Researcher: The target is the GM1b/asialo-GM1 oligosaccharide-binding R-type lectin from Brachidontinae: MSSVTIGKCYIQNRENGGRAFYNLGRKDLGIFTGKMYDDQIWSFQKSDTPGYYTIGRESKFLQYNGEQVIMSDIEQDTTLWSLEEVPEDKGFYRLLNKVHKAYLDYNGGDLVANKHQTESEKWILFKAY

The starting nanobody, numbered sequentially along its chain, is: QLQLVESGGGLVQAGGSMRLSCAASGTTNIFIMGWHRQAPGKQRELVARIFVKNKYYDDSVKGRFTISRDNTKNTVYLQMNSLKVEDTAVYYCAAISPDGAPGAIILGPYWGQGTQVTVSS

Backbone model:
């Protein structure tokens, strides 16, 4: 049975224009406001749990473990994210972690997660064209 | 429906200047606008893009090309200075908008028909 891949995309923050990245060679996960590089392209996939998605790169999955946003070698409940469209900014989404009920956010160059809704939690997903 | 109409292309002598325009109609919700080009025998490549305050330029055009946007007219411009023969291509306007693909999670670009820019030596 094949997993359903929605597509490959950039994940770009409305507030600072930064794009989420994971670089395997440097083991470096964060947000970058500069040039568009290949380490900013994510695989966005439906999971076996309806309404939840994985966000993958380099055969790893974006995870919030309750303390840090990190990459996981395995798909598990902490690597599952749902999308909440931002009512005042159609086409932007908050990414909500299934287990911890926290939204993907950034602080400086780091990806973080936050239980409060903020302006820095608004992301657009778009193709690398 | 979202439609993109390019204008301003044509023939220009090397070292010259040209300004491309791309007007979007059918929606006011356009987050990303940009320009791509496709030279004969090559793949389409990103030239410049604008998102909110962030501008991106391909290294081959930095310092020569300037992207700008008039949000009141949903129009993006590409000012091209110091043109070189290798800038010869069909230039395509692209826009990213949620209104063009309702319900889509990953937004794709909408393309104009393209405008030919030919730089002669």
């Amino acid at each position: 049975m094949s997993s359903v891949t929605i597509g490959k995309c950039y994940i770009q923050n409305r507030e600072n224009g930064g794009r989420a990245f994971y670089n395997l060679g440097r083991k470096d996960l964060g947000i970058f406001t500069g040039k568009m590089y290949d380490d900013q392209i994510w695989s966005f996939q439906k999971s076996d749990t309806p309404g939840y998605y994985t966000i993958g790169r380099e055969s790893k999955f974006l995870q919030y473990n309750g303390e840090q946003v990190i990459m996981s070698d395995i798909e598990q409940d902490t690597t599952l994210w749902s999308l909440e469209e931002v009512p005042e900014d159609k086409g932007f989404y908050r990414l909500l972690n299934k287990v911890h009920k926290a939204y993907l956010d950034y602080n400086g160059g780091d990806l973080v997660a936050n239980k409060h809704q903020t302006e820095s939690e608004k992301w657009i997903l778009f193709k690398a064209y | 429906q979202l439609q993109l109409v390019e204008s301003g292309g044509g023939l220009v002598q090397a070292g010259g200047s040209m300004r491309l325009s791309c007007a979007a109609s059918g929606t006011t919700n356009i987050f990303i606008m940009g320009w791509h080009r496709q030279a004969p025998g090559k793949q389409r490549e990103l030239v410049a893009r604008i998102f909110v305050k962030n501008k991106y330029y391909d290294d081959s055009v930095k310092g020569r090309f300037t992207i700008s946007r008039d949000n009141t007219k949903n129009t993006v411009y590409l000012q091209m200075n110091s043109l070189k023969v290798e800038d010869t291509a069909v230039y395509y306007c692209a826009a990213i908008s949620p209104d063009g693909a309702p319900g889509a999670i990953i937004l794709g670009p909408y393309w104009g028909q393209g405008t030919q820019v030919t730089v002669s030596s």

Modeller: All structures and outcomes here are computed predictions, with no laboratory measurement behind them.

Researcher: Consider I32Y+K55I in the binder. Ile32 in CDR1 touches target Phe126, while Lys55 in CDR2 has no stable partner. Does this raise, lower, or preserve binding?

Modeller: It raises predicted binding greatly and becomes the running best. Neither new residue makes a lasting contact, so the benefit may be indirect. Binder Leu46 and Val52 gain target Met36 and Arg14, although binder Asp59 loses its salt bridge to target Lys35.

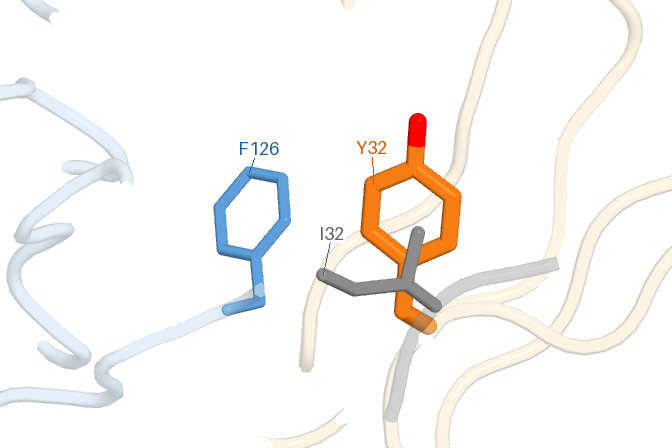
I32Y beside target Phe126, with the old side chain gray, the new one orange and target residues blue. Each close-up shows one of several predicted models, with close polar atoms joined by dashes; only those that persist from model to model count as bonds in the text.

Researcher: Phe51 in CDR2 contacts target Gln12, Asn13, Arg14, Gly17, Phe92 and Ile124. Ile106 in CDR3 nestles among target residues including Ile6, Cys9, Phe44 and Leu125. Is binding lost with F51Q+I106K?

Modeller: Yes, predicted binding declines sharply, and the binder cannot be placed reliably. Polar or charged replacements probably suit these largely hydrophobic patches poorly.

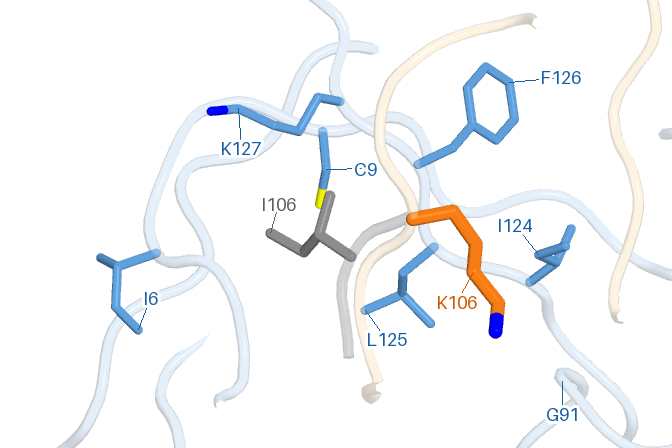
I106K with target Ile6, Cys9, Leu125 and Phe126.

Researcher: Binder Phe31 touches target Phe92 and Ile124, Tyr56 meets target Gly34 and Lys35, and Ile105 meets target Phe44 and Tyr53. Is the effect of F31Y+Y56L+I105L on affinity positive, negative, or null?

Modeller: Negative, as modelled. Tyr31 hydrogen-bonds to the target Lys90 backbone, but Leu56 loses target Lys35, and Leu105 trades target Phe44 for Leu83 and Tyr93. Binder Ile106 also leaves Phe44, so the lost packing may outweigh the gains.

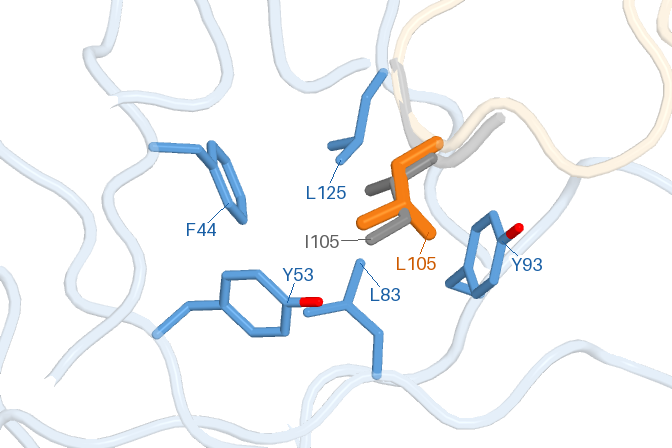
I105L with target Phe44, Tyr53, Leu83 and Tyr93.

Researcher: Consider D58L+P98R. Asp58 in CDR2 forms a salt bridge with target Lys35, and Pro98 in CDR3 rests against target Lys90 and Gly91. Does binding rise, fall, or hold?

Modeller: It is predicted to fall steeply, with no dependable pose. Removing the bridging acid and putting a positive charge near target Lys90 could both hurt.

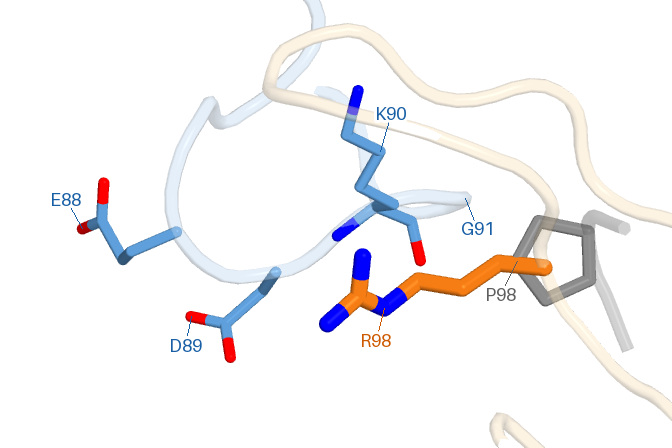
P98R, overlaid on the earlier design's pose, with target Glu88, Asp89, Lys90 and Gly91.

Researcher: Is binding lost with F51P+D58Y, which replaces the ring against target Arg14 and Phe92 and the acid paired with target Lys35?

Modeller: Yes, computed binding drops heavily. The binder shifts, and neither new residue holds a contact. Proline probably cannot fill the ring's space, and tyrosine lacks the acid's charge.

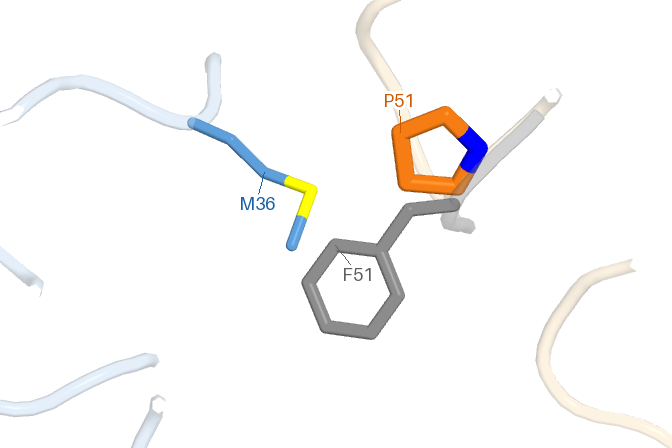
F51P with target Met36, the old binder overlaid on the new pose.

Researcher: Binder Tyr56 meets target Gly34 and Lys35. In CDR3, Ala104 grazes target Tyr93, while Leu107 touches target Ile124 and pairs its backbone with target Leu125 and Lys127. Is Y56Q+A104G+L107W positive, negative, or null for affinity?

Modeller: Strongly negative in the prediction. Gly104 still grazes its partner, Trp107 keeps the pairing and adds target Gly91, and Gln56 hydrogen-bonds to target Gly34. These contacts don't readily explain the drop, though losing the Tyr56 ring may matter.

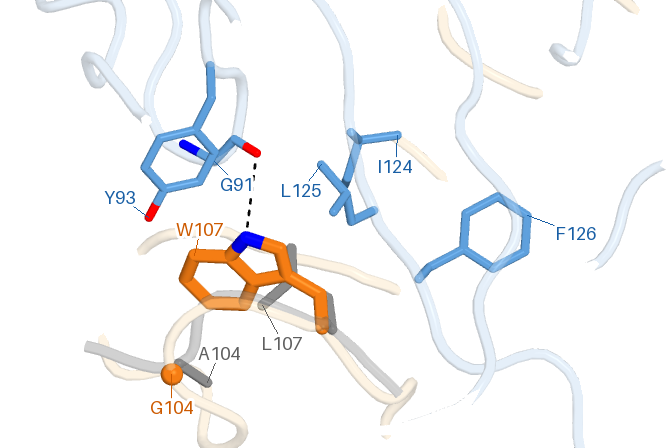
L107W+A104G with target Gly91, Tyr93 and Ile124.

Researcher: Consider Y56N+L107K, replacing that same tyrosine by target Gly34 and leucine by target Ile124. Does it raise, lower, or preserve binding?

Modeller: It lowers expected binding substantially. The pose moves, Asn56 has no stable partner, and Lys107 only brushes target Lys127, without the backbone pairing. A charge may be unwelcome beside hydrophobic Ile124.

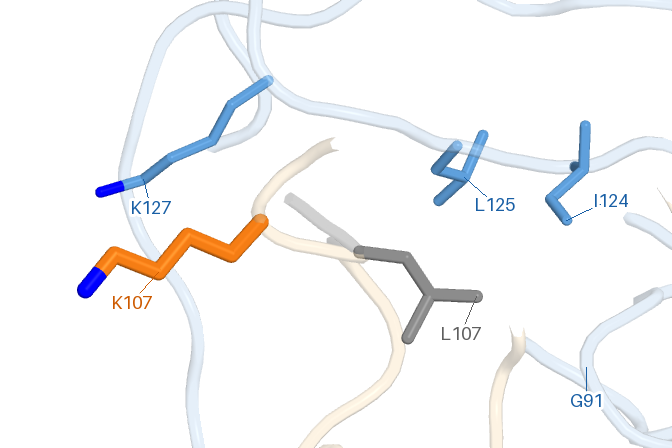
L107K with target Ile124, Leu125 and Lys127.

Researcher: In CDR3, Gly100 has no consistent contact and Gly108 skims target Lys127. Is binding lost with G100A+G108P?

Modeller: No, a gain is predicted, and this mutant becomes the running best. The contacts are essentially unchanged, but replacing flexible glycines may steady the loop in its bound shape.

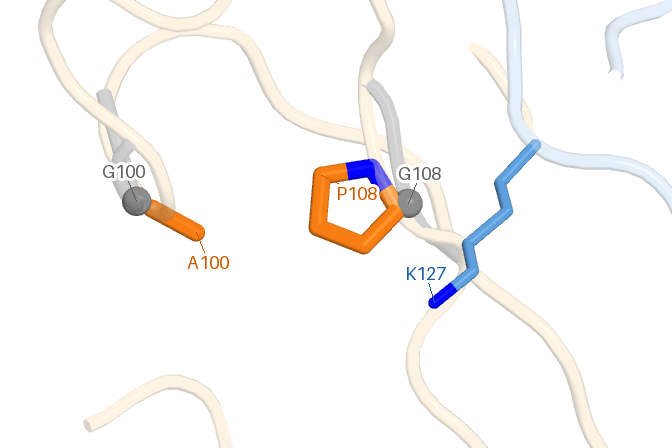
G108P+G100A with target Lys127.

Researcher: Binder Phe31 touches target Phe92 and Ile124, Asn54 brushes target Asn16 and Gly17, and Ile106 fills the patch around target Cys9. Is the effect of F31G+N54R+I106L positive, negative, or null?

Modeller: Very negative for modelled affinity. The binder repositions, and none of the new residues keeps a steady contact. Removing a ring and changing the branching at 106 may both undermine packing.

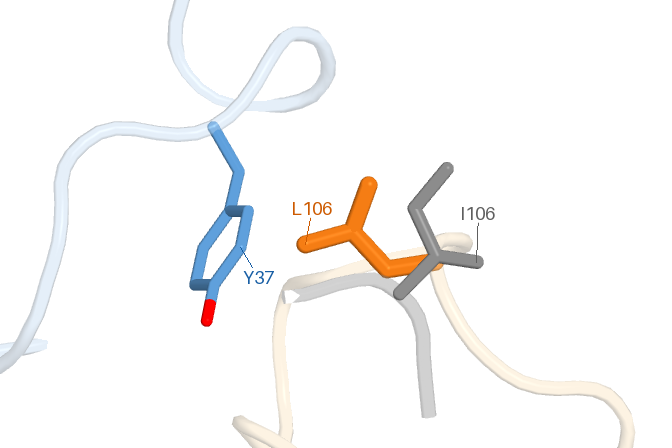
I106L with target Tyr37, the old binder overlaid on the new pose.

Researcher: Consider Y56A+P108Y. Binder Tyr56 now rests on target Gly34, and Pro108 just reaches target Lys127. Does binding rise, fall, or hold?

Modeller: Predicted binding falls a long way. Tyr108 lies against target Lys127, but Ala56 loses its contact and binder Leu46 leaves target Met36. Losing either the Tyr56 ring or proline's rigidity could be responsible.

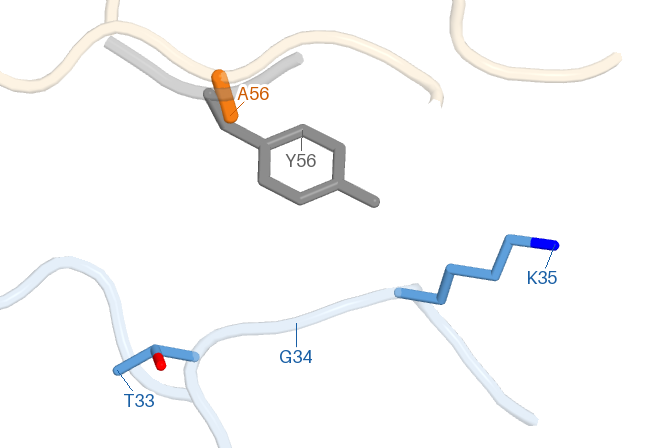
Y56A with target Thr33, Gly34 and Lys35.

Researcher: In CDR3, Pro98 touches target Lys90 and Gly91, and Pro109 touches target Lys127. Is binding lost with P98Y+P109W?

Modeller: No, it's predicted to be roughly preserved, so the running best stands. Tyr98 keeps both partners, and Trp109 adds target Phe126, Tyr129 and a hydrogen bond to the Lys127 backbone. Binder Asp99 loses its salt bridge to target Lys90, perhaps offsetting those gains.

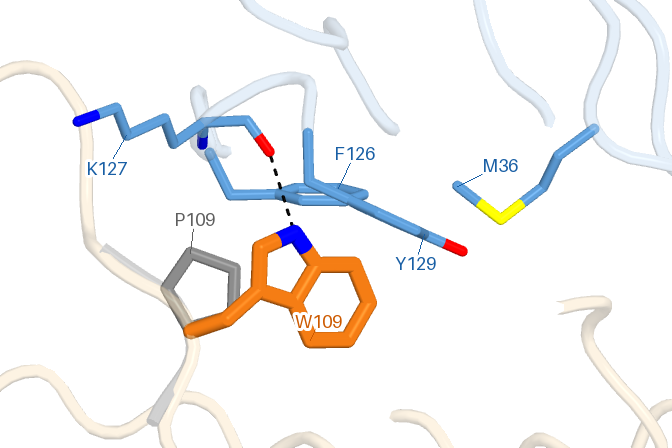
P109W with target Phe126, Lys127 and Tyr129.

Researcher: Binder Val52 leans on target Arg14, Tyr56 on target Gly34, and Pro98 on target Lys90 and Gly91. Is V52Y+Y56T+P98Y positive, negative, or null?

Modeller: Strongly negative for computed affinity. Tyr52 hydrogen-bonds to target Arg14 and reaches Phe92, but Thr56 disengages. Binder Asp99 loses its salt bridge and Ile106 leaves target Ile6 and Gly7, so several losses probably add up.

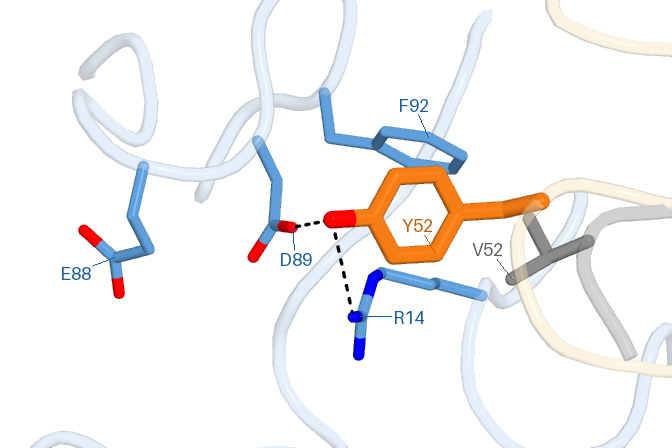
V52Y with target Arg14 and Phe92.

Researcher: Consider F31V+A104S+L107P. Binder Phe31 contacts target Phe92 and Ile124, Ala104 grazes target Tyr93, and Leu107 runs along target Ile124, Leu125 and Lys127. Does it raise, lower, or preserve binding?

Modeller: It approximately preserves predicted binding and isn't carried forward. Val31 keeps target Phe92, Ser104 changes little, and Pro107 retains only the backbone bond to target Lys127. The contacts don't explain this tolerance, though proline's stiffness might compensate.

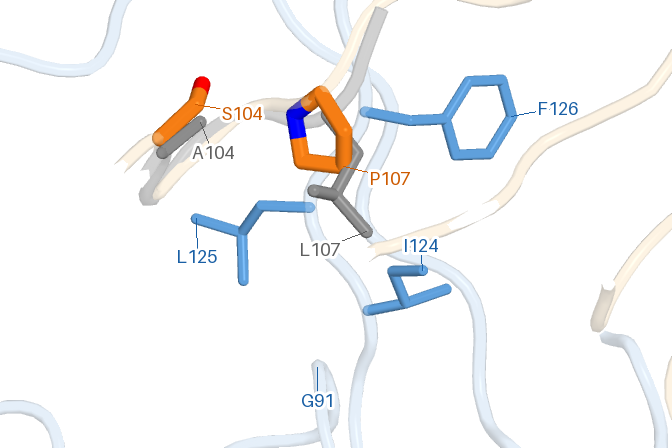
L107P+A104S with target Gly91, Ile124 and Leu125.

Researcher: Is binding lost with Y56Q+I106F, replacing the tyrosine on target Gly34 and the isoleucine among target Ile6, Gly7, Cys9 and Phe126?

Modeller: Yes, modelled binding declines severely. Gln56 hydrogen-bonds to the target Gly34 backbone, while Phe106 gains target Thr5 but loses Ile6, Gly7 and Phe126. The ring may fit poorly, although Y56Q also appears in an earlier weak mutant.

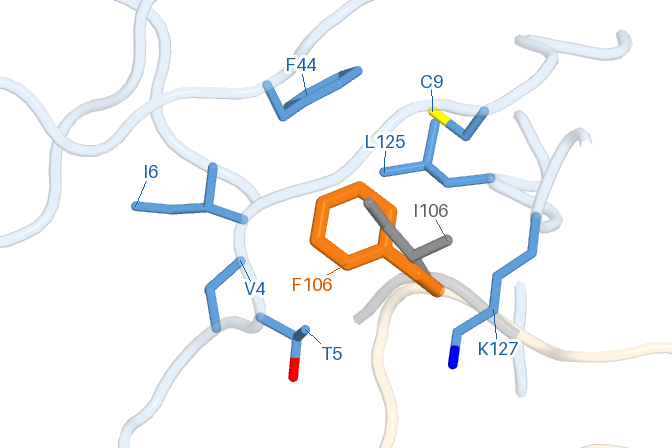
I106F with target Thr5, Ile6, Cys9 and Phe44.

Researcher: Binder Phe31 meets target Phe92 and Ile124, Leu107 also meets Ile124, and Pro109 touches target Lys127. Is the effect of F31V+L107F+P109M positive, negative, or null?

Modeller: Positive for predicted affinity, making this the running best. Val31 keeps target Phe92, Phe107 adds target Gly91 while retaining Ile124 and the backbone pairing, and Met109 settles on target Phe126. Better hydrophobic coverage of this strand may explain the gain, though no mutation is isolated.

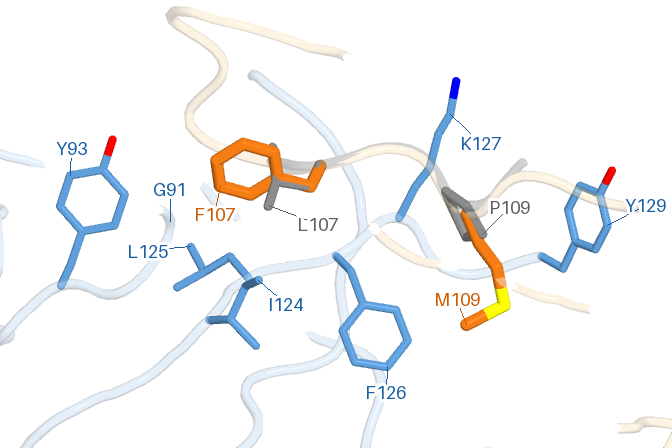
L107F+P109M with target Gly91, Ile124, Phe126 and Lys127.

Researcher: Which design is best overall?

Modeller: The one carrying F31V+I32Y+K55I+G100A+L107F+G108P+P109M, with a confidently modelled interface and far better predicted binding than the start: QLQLVESGGGLVQAGGSMRLSCAASGTTNIVYMGWHRQAPGKQRELVARIFVKNIYYDDSVKGRFTISRDNTKNTVYLQMNSLKVEDTAVYYCAAISPDAAPGAIIFPMYWGQGTQVTVSS

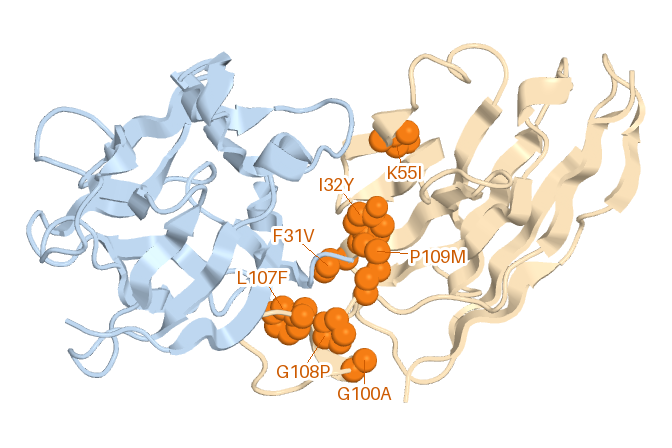
The final complex, with the target pale blue, the binder pale orange and side chains that differ from the start as orange spheres.

Researcher: What does this target want from a binder?

Modeller: The predictions favor a CDR3 that pairs its backbone with target Leu125 and Lys127 and covers the nearby surface with hydrophobic Ile105, Ile106, Phe107 and Met109, possibly steadied by Ala100 and Pro108. In CDR2, they favor aromatic Phe51 and Tyr56. Every mutant replacing either fares worse, though always alongside other mutations. Binder Asp58 and Asp99 seem worth keeping near the target's lysines, while valine suffices at 31.

The predictions disfavor combinations that put positive charge at binder positions 98, 106 or 107, or that reshape Ile106. Extra hydrogen bonds or bigger rings are no assurance of improvement when existing contacts are lost.